# Fitting a helical minibinder to Immediate-early protein 2

A protein surface lined with leucines, prolines and aromatic rings, with charged residues among them, poses a chemical problem: how should a binder divide its side chains between covering greasy groups and satisfying polar ones? Here that surface belongs to Immediate-early protein 2 from Streptomyces, and the binder is a helical protein of 80 residues.

The target sequence, possibly one domain of the protein: MCAGRLPRRGARPAGAASRAGGVPYDREVATFSIERTAPLPPAEAWRRLTTWQRHGHVVPLTRVTVLTPPPTGVGTRFVARTGLGPLAFDDPMEVTVWEPPGEDGAPGRCRLEKRGRLVRGWAEIEVCPGPGGRARVRWREELTVRPLPSALGGPLERSGRYVFGRAVNQLLRRP

The starting binder: MSEELREFIEELRRVAEVIRDSEEAQRAFEEFIREIERGRVSAEMVAAGTYVLVKIYAQSRDKERLRRAVEALLEEIRRR

The predicted pose of the binder on its target:
């Protein structure tokens, strides 16, 4: 977790919606957070995490296509296609915040908005300096989906955390 | 079998409950679970499979599409 004044995890999310009386309510939300310390300078950790094509090599069943020319910045768009043969789904994303880590120790921040028709949400990547020239990395993700049976929210969050946690490890280990 | 893998199997069984009124879908899920129990599926692939299956159902609310996704997952596992 980055050094700073960011809110601490552990508080219950506000605004949980429920069905009551037949009134429409907000879409179900699934969230997960991944935190790592990497033996890399912040700029290098940032580069490894934000070279979007590399995600397709570390997230199972997934290919990534970048739709906009380099370099990455606000307005960059890419699509993660995850699937099982003809039953794939697209997760199109747009970069809406792009603040690379600064030489003065300023944290790197990147926000992705999910632009899919049925699955919305966001992802945030933060990279901060840590002790000994290491990088502290935080990957947070929130998915807003149509209401799911309540039994499926947990599996979605746990499987997502496992898959993306391993993917973050692999991105940070490989040049 | 690892504790992580047992947890994912339990989560897969909860996903299967969503489609329990489809005998064809239940057969596909049971076959997938059998492949895991036979040691033919890594925990990473189980987690990735679960993630994909839940997202496919979330997007379509279509039990037949979920069944076909389980069958496609089985084919992908068997290719490896």
């Amino acid at each position: 977790m980055c050094a700073g004044r960011l809110p601490r995890r552990g508080a219950r999310p506000a605004g949980a919606a429920s069905r009551a009386g037949g009134v429409p309510y907000d879409r179900e939300v699934a969230t997960f957070s991944i935190e790592r310390t990497a033996p890399l300078p912040p700029a290098e950790a940032w580069r490894r995490l934000t070279t979007w094509q590399r995600h397709g090599h570390v997230v199972p069943l997934t290919r990534v296509t970048v739709l906009t020319p380099p370099p990455t910045g606000v307005g960059t768009r890419f699509v993660a296609r995850t699937g099982l043969g003809p039953l794939a789904f697209d997760d199109p994303m747009e970069v809406t915040v792009w603040e690379p880590p600064g030489e003065d120790g300023a944290p790197g921040r990147c926000r992705l908005e999910k632009r899919g028709r049925l699955v919305r949400g966001w992802a945030e990547i933060e990279v901060c300096p840590g002790p000994g020239g290491r990088a502290r990395v935080r990957w947070r993700e929130e998915l807003t989906v149509r209401p799911l049976p309540s039994a499926l929210g947990g599996p979605l969050e746990r499987s997502g955390r496992y898959v993306f946690g391993r993917a973050v490890n692999q991105l940070l280990r490989r040049p | 079998m690892s504790e992580e893998l047992r947890e994912f199997i339990e989560e897969l069984r909860r996903v299967a409950e969503v489609i329990r009124d489809s005998e064809e879908a239940q057969r596909a899920f049971e076959e997938f679970i059998r492949e895991i129990e036979r040691g033919r599926v890594s925990a990473e692939m189980v987690a990735a499979g679960t993630y994909v299956l839940v997202k496919i159902y979330a997007q379509s609310r279509d039990k037949e599409r979920l069944r076909r996704a389980v069958e496609a997952l089985l084919e992908e596992i068997r290719r490896r």

All structures and outcomes here are computed predictions, not laboratory measurements.

At the start, the binder's third helix lies across target strands bearing L84, F89 and V145 and a helical stretch bearing L156 and Y162. Its first helix also meets that stretch, while its fourth touches target L84. Each variant is compared with the parent sequence, the best design so far, and edited positions always belong to the binder.

## Along the third helix

Is a variant with V to I at position 54 and K to H at position 55 worse at binding than the start? No, it is predicted to be far better, and it becomes the parent sequence. Isoleucine extends the contact with target L156 to L152 and P155. Histidine gives up lysine's salt bridge to target D91 and its contact with L156, settling against F89 and V145. Both may suit these nonpolar surroundings, but this variant cannot separate their effects.

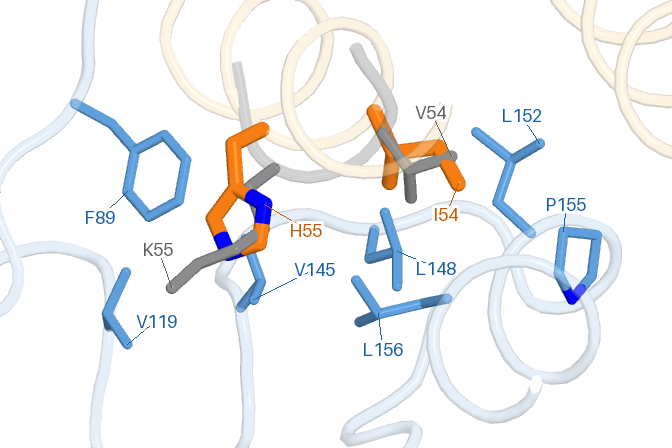
The edits at positions 54 and 55 near target F89, V145 and L156, with old side chains gray, new ones orange and target residues blue. Only one of the repeated predictions is pictured each time, with dashes for its possible hydrogen bonds; the text goes by what most predictions agree on, which may be fewer bonds.

Does I to Q at position 54 help or harm? It harms predicted binding severely, and no reliable bound arrangement emerges. Isoleucine lies against target L152, P155 and L156, where a polar amide would probably lack hydrogen-bond partners.

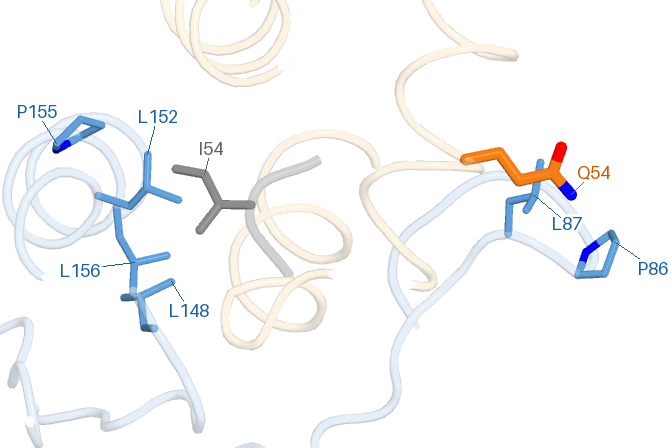
I to Q at position 54, laid onto the parent's pose near target L152, P155 and L156.

Does H to F at position 55 compromise recognition of the target? Probably, according to the prediction, so histidine stays. Phenylalanine keeps target F89 and V145 and adds L118, V119 and L156. Touching more residues need not mean fitting better, and the contacts leave the apparent decline unexplained.

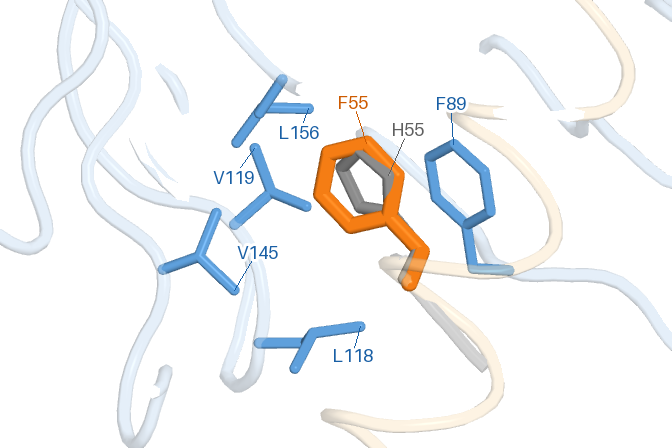
H to F at position 55 among target F89, L118, V119, V145 and L156.

Is E to N at position 44 one to keep or cut? Keep: predicted binding improves, and the edit joins the parent sequence. Glutamate forms a salt bridge with target R166. Asparagine loses that pairing but still touches target P60 and R166, and adds Y162. A shorter, neutral side chain may cost less to withdraw from water here.

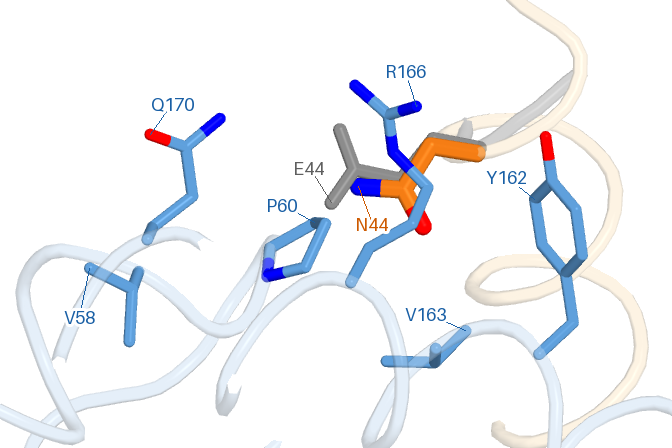
E to N at position 44 beside target P60, Y162 and R166.

How is binding affected by R to W at position 61, in the loop after this helix? Very negatively, in the prediction. Arginine only grazes target P147 and P149, whereas tryptophan rests against them. Binder I19 and A69 meanwhile lose touch with target L152 and L87, respectively, so accommodating the ring may disturb the fit elsewhere.

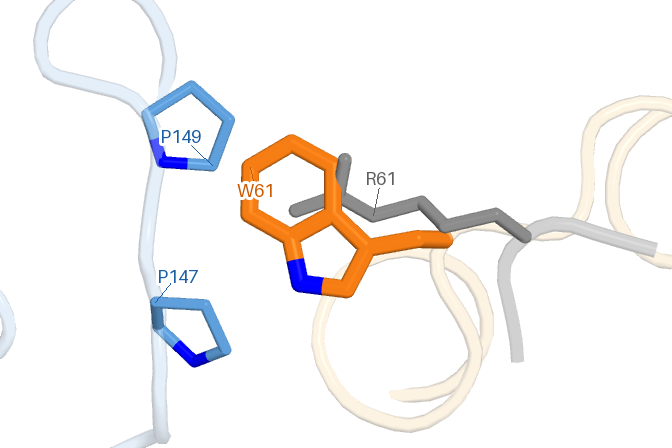
R to W at position 61 beside target P147 and P149.

What does V to Y at position 52 do to complex formation? It is predicted to favor it, and the edit is carried forward. Valine reaches target T82 and G83. Tyrosine also reaches L61, L84, L87 and F89, and forms a hydrogen bond to the backbone of L87. The likely advantage is a ring that covers nonpolar surface while its hydroxyl finds a partner.

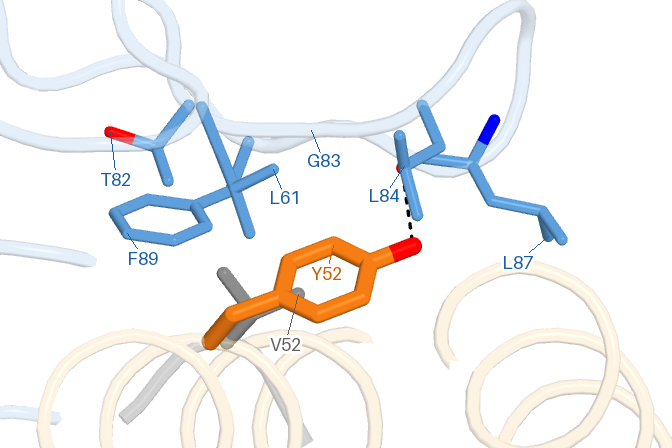
V to Y at position 52 among target L61, T82, L84, L87 and F89.

## The first and third helices

Is the variant with E to R at position 10 worse than the parent sequence? No, its predicted binding is about equivalent, and the parent stands. Neither side chain makes a lasting contact with the target, which probably explains why reversing the charge matters so little.

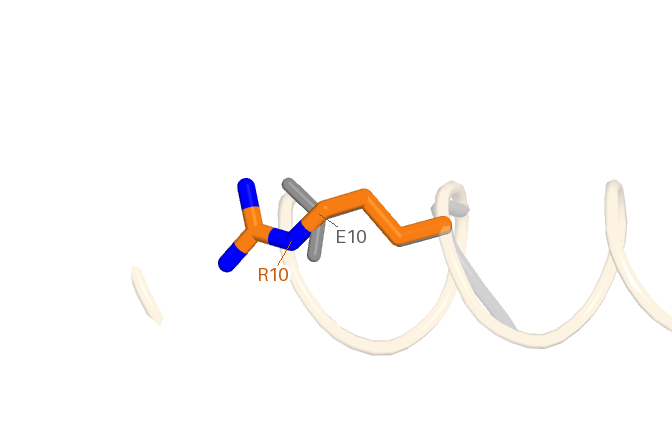
E to R at position 10, with no target residue close enough to draw.

Do R to F at position 14, A to W at position 43 and A to V at position 58 together help or harm? They harm modelled binding greatly. Position 14 trades target P155 for A151, tryptophan keeps alanine's neighbor, target Y162, and valine presses on target V145, which binder H55 no longer touches. Crowding is plausible, though no single edit can be blamed.

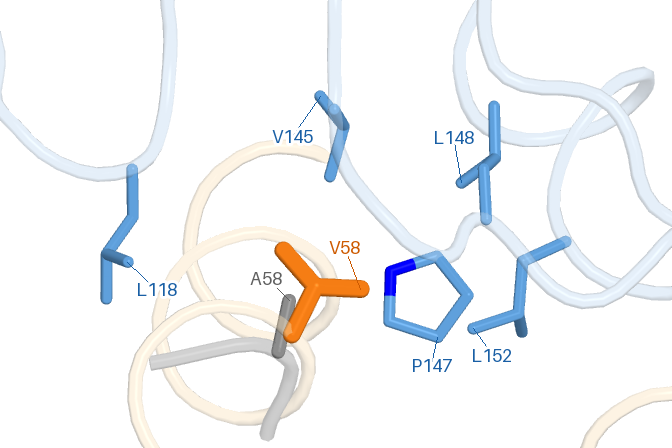
A to V at position 58 near target L118, V145 and P147.

Do E to Q at position 11, T to F at position 50 and H to N at position 55 compromise recognition? Yes, predicted recognition suffers badly. Glutamine loses the salt bridge to target R158, and asparagine keeps target F89 but loses L118 and V145. Phenylalanine adds target P155 alongside S159. The losses may outweigh that addition, or the ring may itself fit poorly.

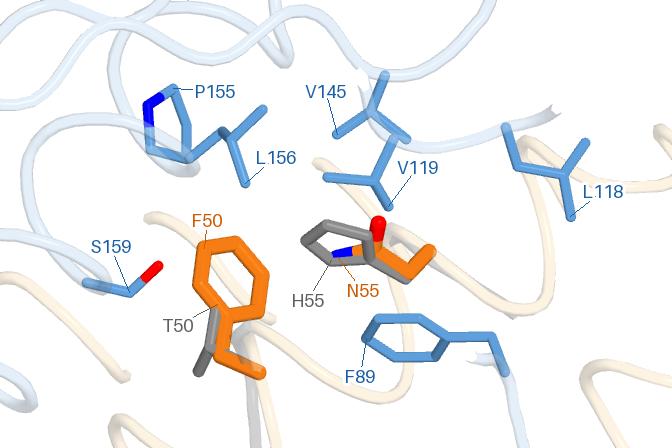
T to F at position 50 and H to N at position 55 near target F89, V145, P155 and S159.

What is the call on I to Y at position 54, keep or cut? Cut: computed binding worsens sharply. Tyrosine retains target P155 and L156 and adds L148, but binder H55 loses target V145. The site seems ill suited to a large ring with a polar tip.

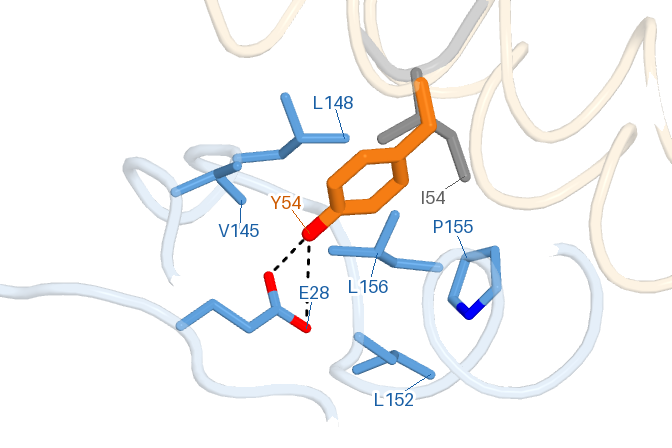
I to Y at position 54 near target V145, L148, P155 and L156.

How is binding affected by I to V at position 54? Hardly at all, in the prediction, so the parent sequence keeps isoleucine. Valine stays against target L156 and exchanges P155 for L148. Since this restores the starting residue, it suggests that H55 supplied much of the earlier joint gain, although the background has changed since.

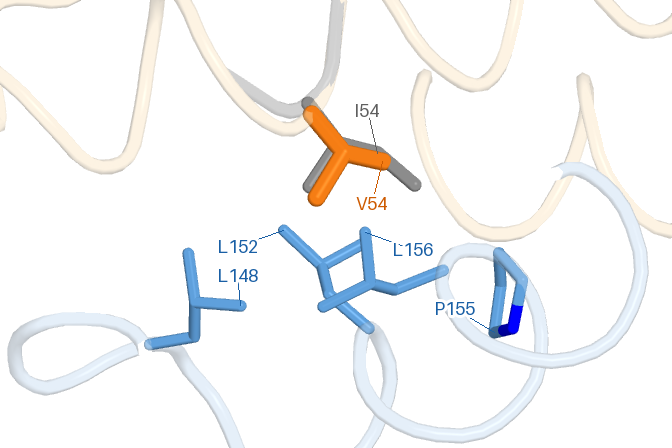
I to V at position 54 beside target L148, P155 and L156.

What does E to D at position 4 mean for complex formation? It is predicted to leave it essentially unaffected, and is not adopted. The shorter aspartate still touches target Y162 but loses glutamate's hydrogen bond to it, suggesting that this bond contributes little.

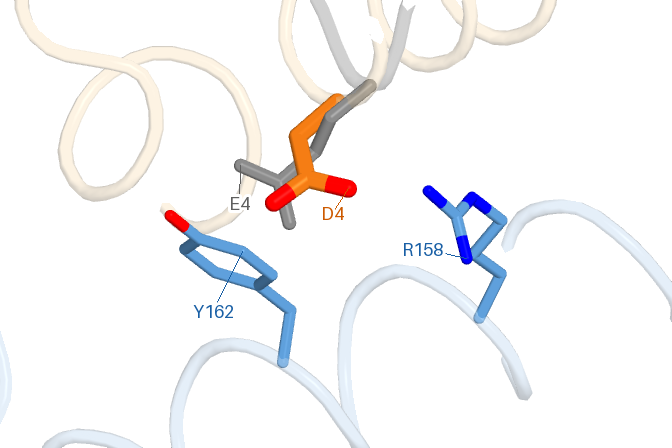
E to D at position 4 near target R158 and Y162.

Is the variant with Y to L at position 51 a worse binder? No, it is predicted to be about equivalent, and tyrosine remains. Leucine keeps target L156, S159 and G160, loses F89, L143 and F164, and gains V163. Nonpolar coverage of the target helix may matter more here than an aromatic ring.

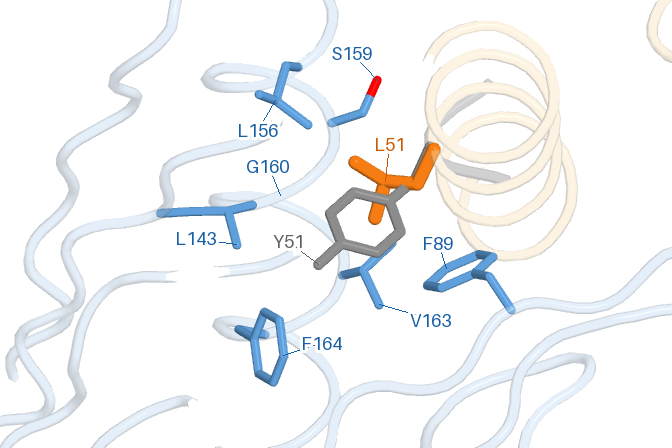
Y to L at position 51 among target F89, L156, V163 and F164.

Do F to L at position 8, T to I at position 50 and I to V at position 54 help or harm? They help predicted binding, and all three enter the parent sequence. Leucine gives up phenylalanine's contact with target Y162, isoleucine adds target P155 to S159, and valine again swaps target P155 for L148. Valine alone makes little difference, which points toward the other edits or the combination. One possibility is that binder I50 covers the proline that position 54 leaves.

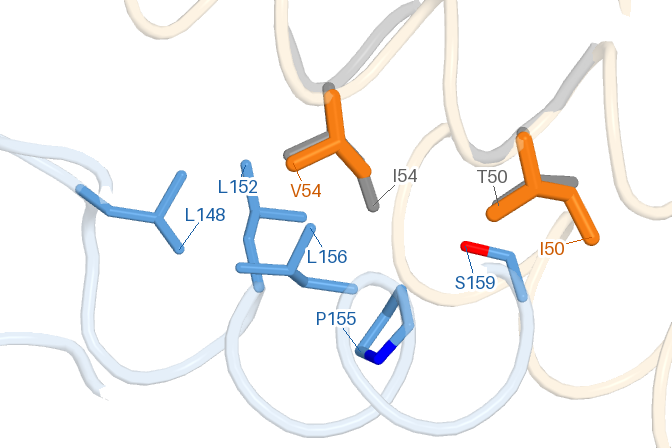
T to I at position 50 and I to V at position 54 near target L148, P155, L156 and S159.

## The target's strands and the flanks

Do A to F at position 48, H to F at position 55 and Q to W at position 59 compromise recognition? Yes, the predicted loss is large. Binder F48 reaches beyond target P60 to L61 and T82, while binder N44 and M45 lose P60 and L61, respectively. Binder F55 again spreads across more nonpolar surface, and W59 loses glutamine's hydrogen bond to the backbone of target A88. Together the rings may overfill the interface, and F55 is already suspect on its own.

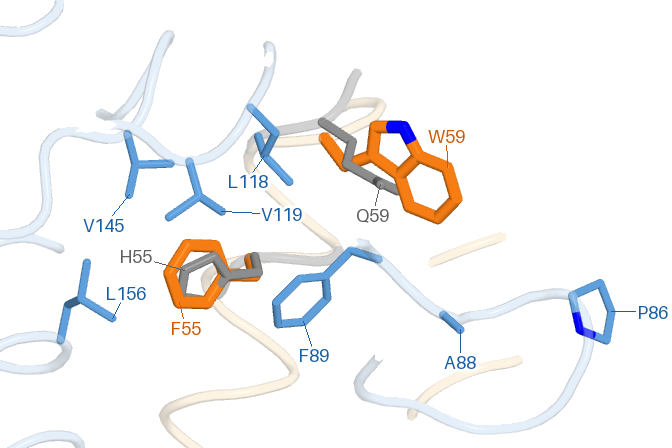
H to F at position 55 and Q to W at position 59 near target A88, F89 and L118.

Should E to R at position 7 and E to G at position 76 be kept or cut? Cut: binding is expected to worsen. Arginine removes a salt bridge to target R158, while glycine loses contact with target L84 and may loosen the binder's fourth helix. Either could be responsible.

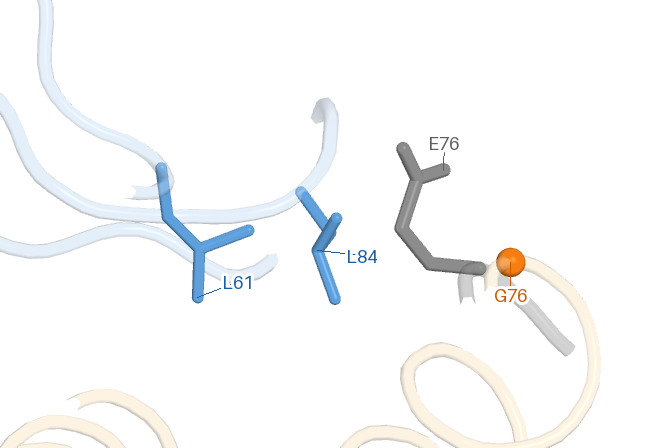
E to G at position 76 near target L61 and L84.

## The whole interface

The best design carries F to L at position 8, E to N at 44, T to I at 50, V to Y at 52 and K to H at 55, with position 54 back at valine. It is predicted to bind far better than the start, through a confidently modelled interface.

Its sequence: MSEELRELIEELRRVAEVIRDSEEAQRAFEEFIREIERGRVSANMVAAGIYYLVHIYAQSRDKERLRRAVEALLEEIRRR

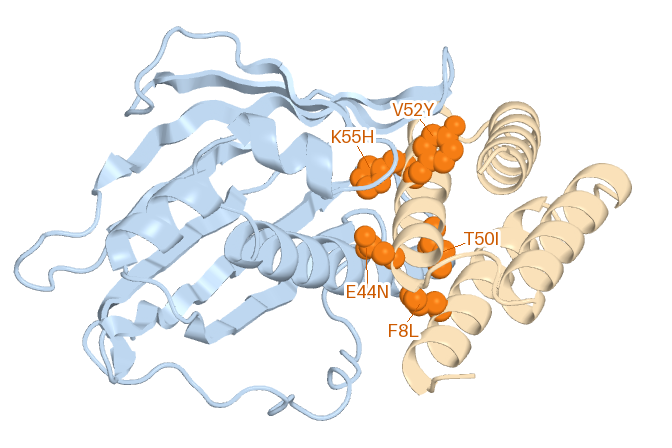
The final complex, with the target pale blue, the binder pale orange and side chains that differ from the start as orange spheres.

The predictions favor an interface carried by the binder's third helix, with side chains sized to each site. Position 52 rewards a tyrosine that covers the target's strands and bonds to their backbone. Position 54 suits valine or isoleucine against target L156, and position 51 accepts tyrosine or leucine. Histidine is the best-supported choice at 55, and neutral asparagine beats glutamate at 44. Isoleucine at 50 and leucine at 8 are supported only in combination.

On the flank, the predictions favor keeping binder E7 and E11 paired with target R158, though that evidence also comes from combined edits. They argue against glutamine or tyrosine at 54, tryptophan at 61, probably phenylalanine at 55, and bundles of bulkier residues that replace the alanines at 43, 48 or 58.